# Substitutions in a minibinder against biotin carboxyl carrier protein

Target, the biotin carboxyl carrier protein of acetyl-CoA carboxylase from Candidatus Omnitrophota: MNLKEIRAMINLMNENDLAEIEIEREGMKVKLKKSSADVSEIYHQTPPTYHIDAKPPAQHPDAQSTPADSNNLEIKSPMVGTFYRAPSPEAPPFVEVGQIVEVGQVVCIVEAMKLMNEIKSEVKGKVAEVLVDNAQPVEFGQTLFSVEPL

Starting binder, 86 residues: GELVTITVKDKKRSITVTADVYDEDKAIRDAYQAILNAGGVINREIYRVGEDERRELRKMKGSPAYPFYIIMALIKILIAFLKQNQ

Here is the predicted structure of the unmutated complex.
Amino acid sequence: MNLKEIRAMINLMNENDLAEIEIEREGMKVKLKKSSADVSEIYHQTPPTYHIDAKPPAQHPDAQSTPADSNNLEIKSPMVGTFYRAPSPEAPPFVEVGQIVEVGQVVCIVEAMKLMNEIKSEVKGKVAEVLVDNAQPVEFGQTLFSVEPL
Amino acid sequence: GELVTITVKDKKRSITVTADVYDEDKAIRDAYQAILNAGGVINREIYRVGEDERRELRKMKGSPAYPFYIIMALIKILIAFLKQNQ
């Protein structure tokens, strides 16, 4: 379980006034318990290691999804949810039109079932267009960004 | 598949479910059973939450994050139970 998933669970706890969530999975236990007035603490019953994706992009296939659109590449939503360009309403967007993105770079959030999932680019290039407005619903496979290859 | 055990607590009660993170149909049924085992009932709202989650999970089947989505769906169903008994 990574830090992003833990943040999603903490948000869920706060929104619903939960005192504790404990998850045990394959001998790894994560316990999230609200302290009274201080800072929420993350307990884990050692020695489980958080999943740190130190090198996640090694499993990207080189097959692009749409070779027929030779001018631009696309970043598509991997899930149904609500599209957000920024981590909060007052924060700057993760990426802007004209910005260069790398493979594995976070470009937006898609919120599904109160899970905030950071979407990473599978392509490298310059963002040509943002095809979805902030806070709009998106579907699986819907194009979110148009990316001009370098 | 892979089993997960989830415990959710509010100030009054705790409830625990064990479920397979690769089978949304069975996982949702296991959440309903956990509520029944805790002395609850599957009323219209809890059933609606559970069936909405099942439908969304089916759209995400095959995603690398699918196990986490099942975990979150289970938590949301258990929350619906806890909120109705406040």
């Amino acid at each position: 379980m990574n830090l992003k998933e833990i943040r999603a669970m903490i948000n869920l706890m706060n929104e619903n006034d939960l005192a504790e969530i404990e998850i045990e999975r394959e001998g790894m236990k994560v316990k999230l318990k609200k302290s009274s007035a201080d800072v929420s603490e993350i307990y884990h019953q050692t020695p489980p290691t958080y999943h740190i994706d130190a090198k996640p992009p090694a499993q990207h296939p080189d097959a692009q999804s749409t070779p027929a659109d030779s001018n631009n590449l696309e970043i598509k939503s991997p899930m149904v949810g609500t599209f957000y360009r920024a981590p909060s309403p007052e924060a700057p967007p993760f990426v802007e039109v004209g910005q260069i993105v790398e493979v594995g770079q976070v470009v937006c959030i898609v919120e599904a079932m109160k899970l905030m999932n950071e979407i990473k680019s599978e392509v490298k290039g310059k963002v040509a267009e943002v095809l979805v407005d902030n806070a709009q619903p998106v579907e699986f496979g819907q194009t979110l960004f148009s990316v001009e290859p370098l | 598949g892979e089993l997960v055990t989830i415990t959710v607590k509010d100030k009054k009660r705790s409830i625990t479910v064990t479920a397979d993170v690769y089978d949304e149909d069975k996982a949702i049924r296991d959440a309903y059973q956990a509520i029944l085992n805790a002395g609850g009932v599957i009323n219209r709202e809890i059933y609606r939450v559970g069936e909405d989650e099942r439908r969304e999970l089916r759209k995400m089947k095959g995603s690398p994050a699918y196990p986490f989505y099942i975990i979150m769906a289970l938590i949301k169903i258990l929350i619906a139970f806890l909120k109705q008994n406040q």

The starting site lay near the target's N terminus. The binder's first strand paired with target residues Ala19 to Glu24 through backbone hydrogen bonds, while its third helix covered a hydrophobic surface formed by target Met9, Leu12, Leu18, Ile21 and Ile23. Salt bridges joined binder Glu2 to target Arg25 and binder Lys9 to target Glu20.

All structures and judgments of binding here came from computation, not experiment. Each variant was made by substituting residues in the incumbent, the best binder so far, and its substitutions were kept only if it replaced that incumbent.

Variant 1 combined Leu3Met, Lys9Glu and Pro67Ser. Lys9 held its salt bridge to target Glu20, while Leu3 and Pro67 only grazed the target around Arg25. Predicted binding was about the same. In a shifted pose, Glu9 faced a like charge but kept its backbone hydrogen bonds, and Ser67 hydrogen-bonded to target Arg25. The strand pairing may have mattered more than the salt bridge.

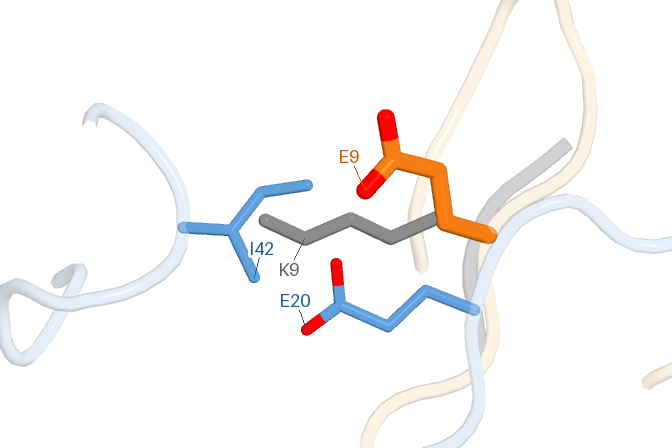
Lys9Glu near target Glu20 and Ile42, with the old binder overlaid on the new pose, the old side chain gray, the new one orange and target residues blue. These views use one predicted model apiece and draw its polar contacts as dashes; the description keeps to bonds found in a majority of the models.

Variant 2 carried Ile6Val, Gly50Ala and Glu53Met. Ile6 rested on target Ile23; the other two, in helix 2, had no stable contact. The result was a comparable predicted binder. The pose moved, the shorter Val6 hardly reached target Ile23, and Met53 met target Met113, so a loss and a gain may have cancelled.

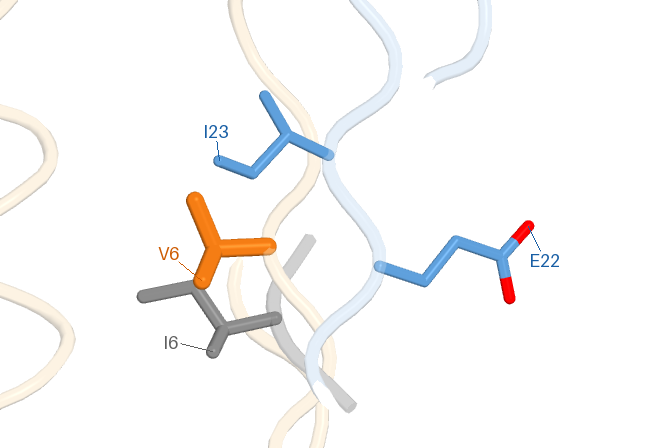
Ile6Val beside target Glu22 and Ile23.

Variant 3 introduced Leu3Met, Ile71Ala and Lys83Arg. Leu3 was peripheral, whereas in helix 3 Ile71 lay against target Ile23 and Lys83 against target Asn16. This was a poorer predicted binder. It could not be placed reliably on the target, so its contacts were unknown, although trimming Ile71 to a methyl group plausibly left a gap in the hydrophobic interface.

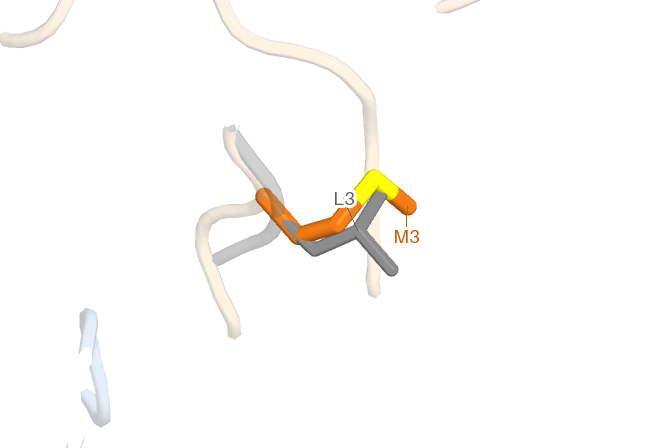
Leu3Met, with the variant overlaid on the earlier pose and no target residue near enough to draw.

Variant 4 made Val4Arg, Ile6Arg and Met72Thr. Val4 had contacted target Arg25, Ile6 target Ile23, and Met72 target Met9 and Leu12. A far poorer predicted binder resulted, with no dependable pose. Arginines near target Arg25 could have been repelled, and the short, polar threonine probably covered the target helix less well.

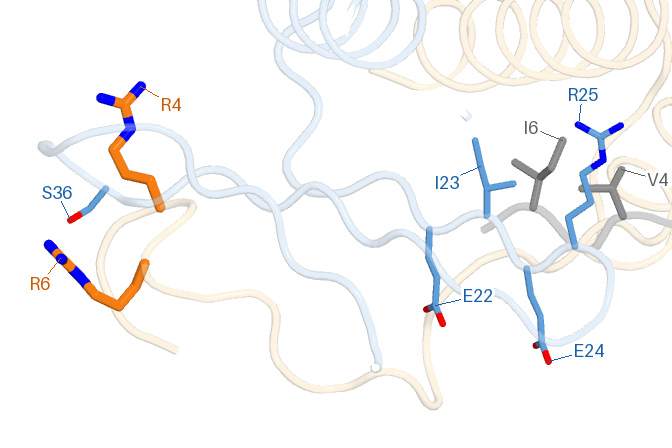
Val4Arg and Ile6Arg overlaid on the earlier pose, near target Glu22, Ile23, Glu24 and Arg25.

Variant 5 placed Leu57Gln and Lys59Arg in helix 2, where neither old residue had a lasting target contact. It was neither a better nor a poorer predicted binder. Despite a change in pose, both positions stayed off the interface, which probably explained the tolerance.

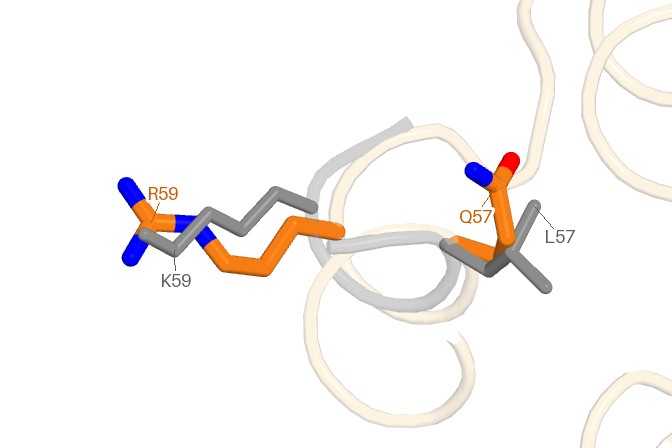
Leu57Gln and Lys59Arg, with the old binder overlaid on the new pose and no target residue in range.

Variant 6 paired Tyr32Phe in helix 1 with Gly50Ala in helix 2. Neither original residue engaged the target consistently. The variant was a better predicted binder and became the incumbent. Phe32 settled against target Met113 and Asn117, and Ala50 against Met113. Binder Asp25 and Ile28 also reached target Leu115, and binder Gln33 hydrogen-bonded to the backbone of target Glu118. Removing the tyrosine hydroxyl may have let the ring fit this second, largely nonpolar patch, although the two substitutions were not tested separately.

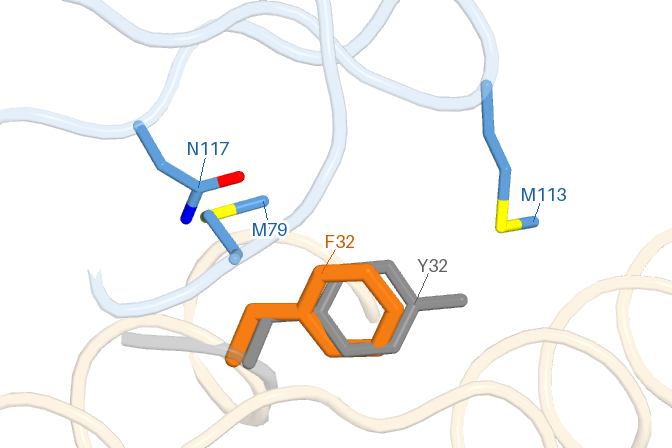
Tyr32Phe among target Met79, Met113 and Asn117, with the old binder overlaid on the new pose.

Variant 7 comprised Ile6Val, Phe32Tyr, Pro64Ser and Lys76Leu. Ile6 now only skimmed target Glu22 and Ile23, Phe32 lay on target Met113 and Asn117, Pro64 had no stable partner, and Lys76 touched target Leu12. It proved a poorer predicted binder. Leu76 kept that last contact, but the pose shifted, Tyr32 disengaged, and helix 1 lost target Leu115 and Glu118. This reversal supported the idea that the hydroxyl was unwelcome.

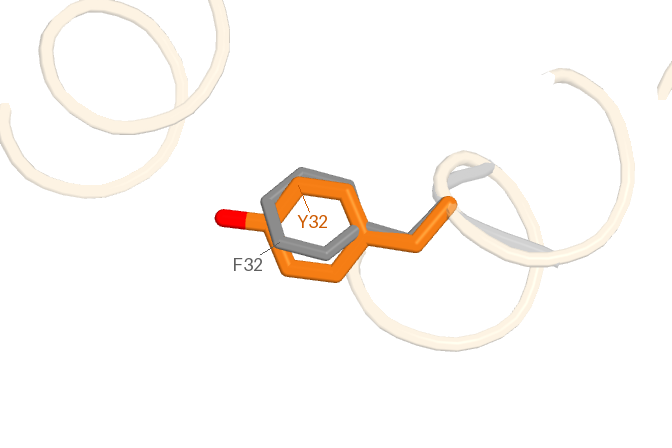
Phe32Tyr, with the old binder overlaid on the new pose and no target residue close enough to show.

Variant 8 brought together Leu3Trp, Asp25Ser and Lys83Glu. Leu3 brushed target Glu24 to Glu26, Asp25 leaned on target Leu115, and Lys83 on target Asn16. The incumbent remained the better predicted binder. Trp3 gained nothing from its bulk, while Ser25 and Glu83 scarcely reached their partners, suggesting that shorter side chains loosened both patches.

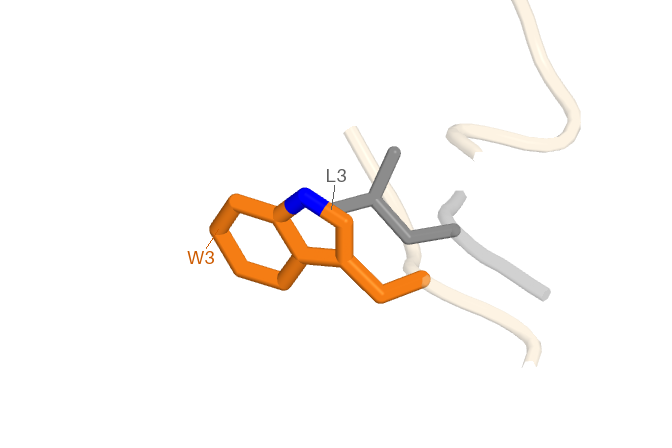
Leu3Trp, with no target residue within drawing distance.

Variant 9 contained Phe32Asn, Tyr47Trp, Ile71Glu and Lys83His. Phe32 touched target Met113 and Asn117, and Tyr47 lay on target Ala112 and Met113 while hydrogen-bonding to the backbone of target Val80. Ile71 and Lys83 met target Ile23 and Asn16, respectively. Together the substitutions gave a poorer predicted binder. In an altered pose, Glu71 formed a salt bridge with target Arg25 and His83 kept its partner, but helix 1 left the second patch and Trp47 moved to target Tyr84, Ser88 and Pro89. The new contacts apparently did not repay the lost hydrophobic packing.

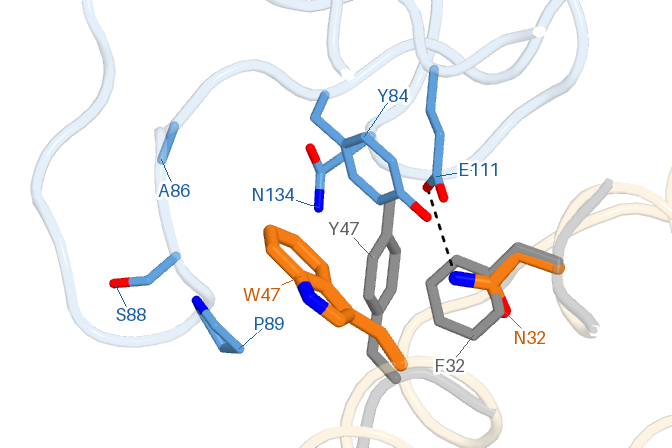
Tyr47Trp and Phe32Asn with target residues including Tyr84, Ser88 and Pro89, the old binder overlaid on the new pose.

Variant 10 introduced Asn43Asp, Tyr47Leu and Glu51Arg. Asn43 had no regular contact, Tyr47 spanned target Val80, Ala112 and Met113, and Glu51 also touched Met113. This better predicted binder took over as incumbent. Leu47 gave up the hydrogen bond but retained the packing, Arg51 stayed on target Met113, and Asp43 remained free. Binder Arg44 now lay against target Val80 and formed a salt bridge with target Glu139, perhaps because the smaller leucine let helix 2 seat more closely.

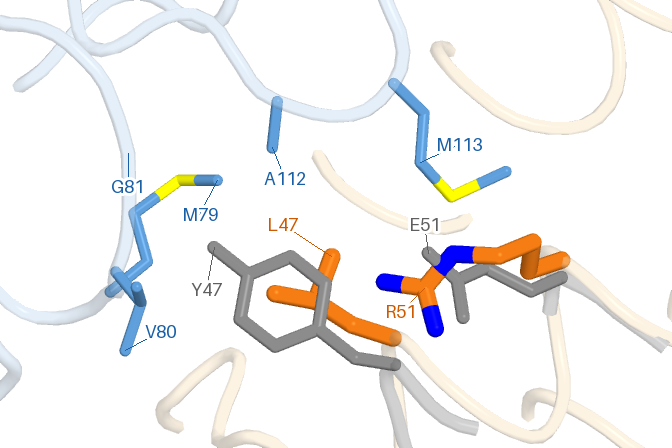
Tyr47Leu and Glu51Arg near target Met79, Val80, Ala112 and Met113.

Variant 11 combined Asp10Glu, Arg44Glu, Arg54Lys and Phe68Ala. Asp10 grazed target Asp17 to Ala19, Arg44 held target Val80 and Glu139, Arg54 hydrogen-bonded to the backbone of target Met113, and Phe68 covered target Glu5, Ala8 and Met9. The outcome was a poorer predicted binder. Glu10 changed little, Glu44 lost both partners, Lys54 packed without the hydrogen bond, and Ala68 kept only target Glu5. Charge reversal opposite target Glu139 and removal of the aromatic ring were both plausible causes.

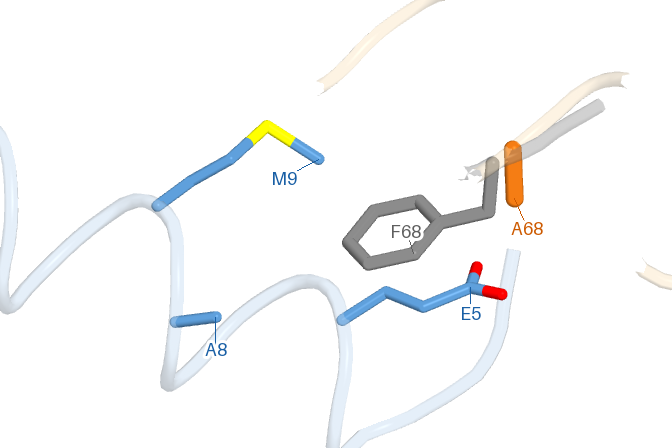
Phe68Ala facing target Glu5, Ala8 and Met9.

Variant 12 carried Leu3Phe, Thr7Phe, Val41Ile and Arg54Glu. Leu3 sat at the rim, Thr7 paired with the backbone of target Glu22, Val41 touched target Pro78 and Phe140, and Arg54 held target Met113. Predicted binding was essentially unchanged. Phe7 preserved the pairing and added packing against target Glu20 and Glu22, and binder Ile42 gained a backbone hydrogen bond to target Val80. These gains may have offset the loss of the binder's Lys9 salt bridge, its hydrogen bond at position 54, and some packing at positions 28 and 41.

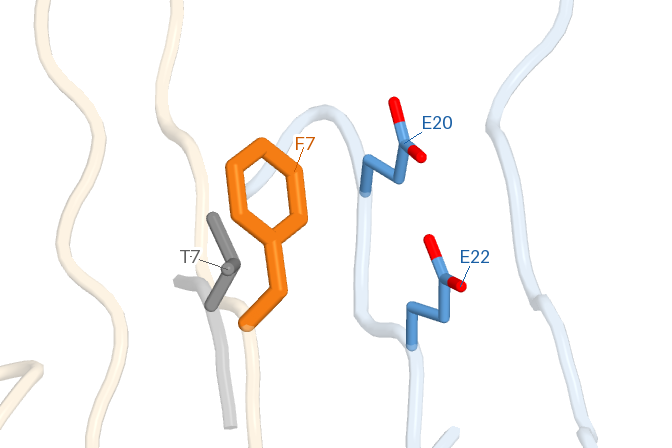
Thr7Phe alongside target Glu20 and Glu22.

Variant 13 made Thr7His, Phe32Glu and Ala50Leu. Thr7 paired with target Glu22, while Phe32 and Ala50 both contacted target Met113. It came out a poorer predicted binder. His7 maintained the pairing, but neither Glu32 nor Leu50 held target Met113, and binder Lys9 and Ile28 lost side-chain contacts. A carboxylate probably suited this nonpolar patch badly, and leucine may have been too large for position 50.

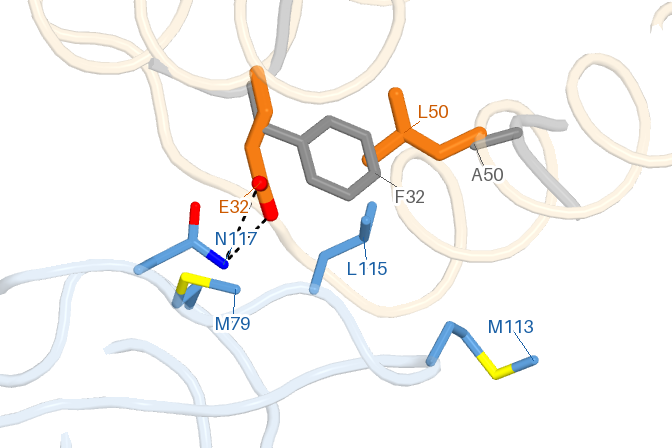
Phe32Glu and Ala50Leu with target Met79, Met113, Leu115 and Asn117.

Variant 14 comprised Lys12Arg, Leu36Ile and Ala80Val. Of the old residues, only Leu36 in helix 1 had a stable partner, target Pro78. The set yielded a better predicted binder and was carried forward. Ile36 stayed on Pro78, binder Ile42 and Leu47 engaged target Val80, and binder Asp43 reached target Phe140. Helix 1 lost contacts with target Asn117 and Glu118, and binder Val41 left target Pro78. The differently branched isoleucine may have helped seat the following loop, though its effect was not isolated.

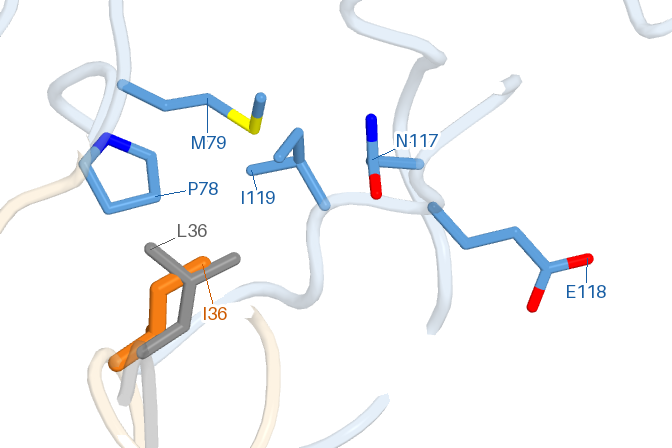
Leu36Ile near target Pro78, Met79, Asn117, Glu118 and Ile119.

Variant 15 paired Ile46Thr in helix 2 with Asn85Pro near the C terminus, both at positions without persistent target contact. It was a better predicted binder and replaced the incumbent. Neither new residue engaged the target, and the contacts did not explain the gain.

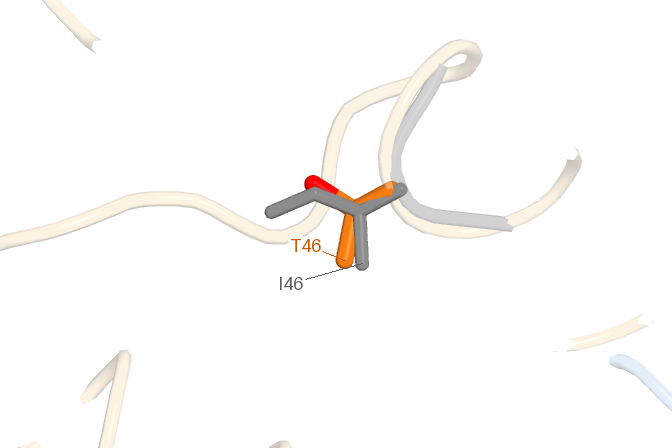
Ile46Thr, with no target residue near enough to appear.

Variant 16 contained Ser14Thr, Lys26Asp, Arg51Glu and Pro64Ser. Only Arg51 had been in regular contact, against target Met113. The prediction favored this variant, which became the incumbent. Glu51 kept the same partner, and binder Asp10 gained packing against target Leu18. Because both directions of the glutamate and arginine swap at position 51 had accompanied gains, no charge preference could be inferred, and the cause remained unclear.

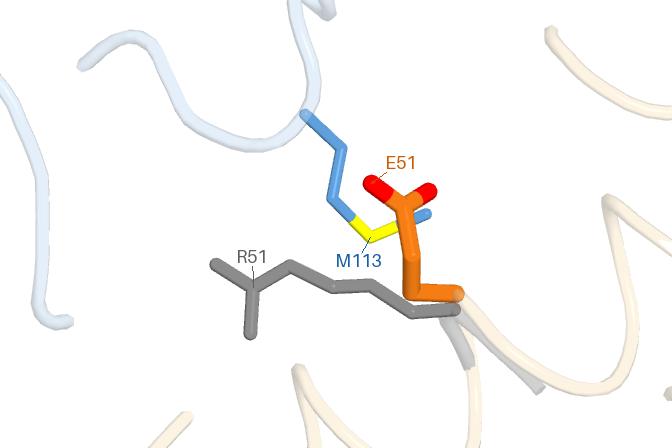
Arg51Glu next to target Met113.

Variant 17 combined Ala38Ile, at a helix 1 position off the interface, with Glu51Ala, whose glutamate lay on target Met113. This was a far poorer predicted binder. Ala51 still touched Met113, and helix 1 added contacts with target Leu115 and Asn117, but binder Asp10 lost target Leu18 and binder Phe68 lost target Met9. A bulkier residue 38 might have disturbed the binder's own packing; the contacts alone did not account for so large a drop.

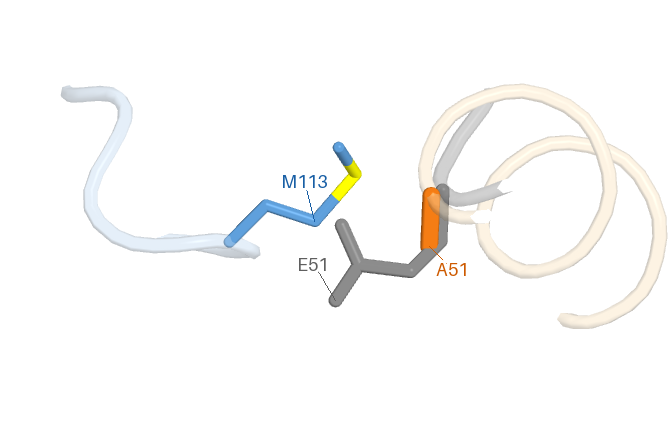
Glu51Ala beside target Met113.

Variant 18 introduced Val4Gly and Glu51Met, at residues that contacted target Arg25 and Met113, respectively. The pair produced a much poorer predicted binder. Met51 kept its partner, but Gly4 scarcely met target Arg25, binder Glu2 lost its salt bridge to that residue, and binder Arg44 left target Val80. Binder Ile6 and Phe68 gained some packing. Glycine, flexible and without a side chain, may have frayed the start of the strand.

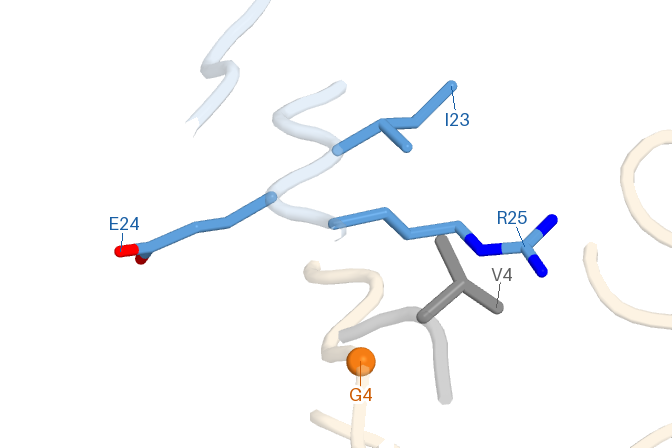
Val4Gly opposite target Ile23, Glu24 and Arg25.

The best design overall was variant 16, a far better predicted binder than the start, with a confidently modelled interface. It carried Lys12Arg, Ser14Thr, Lys26Asp, Tyr32Phe, Leu36Ile, Asn43Asp, Ile46Thr, Tyr47Leu, Gly50Ala, Pro64Ser, Ala80Val and Asn85Pro, with position 51 back at its original glutamate.

Final binder: GELVTITVKDKRRTITVTADVYDEDDAIRDAFQAIINAGGVIDRETLRVAEDERRELRKMKGSSAYPFYIIMALIKILIVFLKQPQ

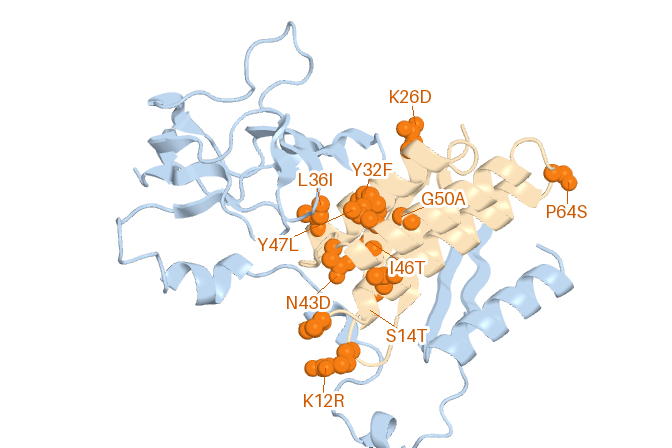
The final complex, with the target pale blue, the binder pale orange and side chains that differ from the start as orange spheres.

The predictions favored a binder that held two patches at once, although substitutions always came in groups and individual preferences remained inferences. At the N-terminal patch, binder positions 5, 7 and 9 supplied backbone pairing, which survived side-chain changes at 7 and 9. Binder Glu2 and Val4 offered charge and packing to target Arg25. Large hydrophobic side chains at binder positions 68, 71, 72, 75 and 79 covered the target's helix and strand, with the long Lys83 reaching target Asn16.

Around target Met113, the predictions favored nonpolar binder residues of fitting size: Phe32, Leu47 and the small Ala50. Nearby, binder Ile36 lay on target Pro78, the backbone of binder Ile42 paired with target Pro78 and Val80, and binder Arg44 supplied a positive charge opposite target Glu139. The predictions disfavored variants with polar groups at binder position 32, an acid at 44, glycine or arginine at 4, or small or polar replacements at 68, 71 and 72.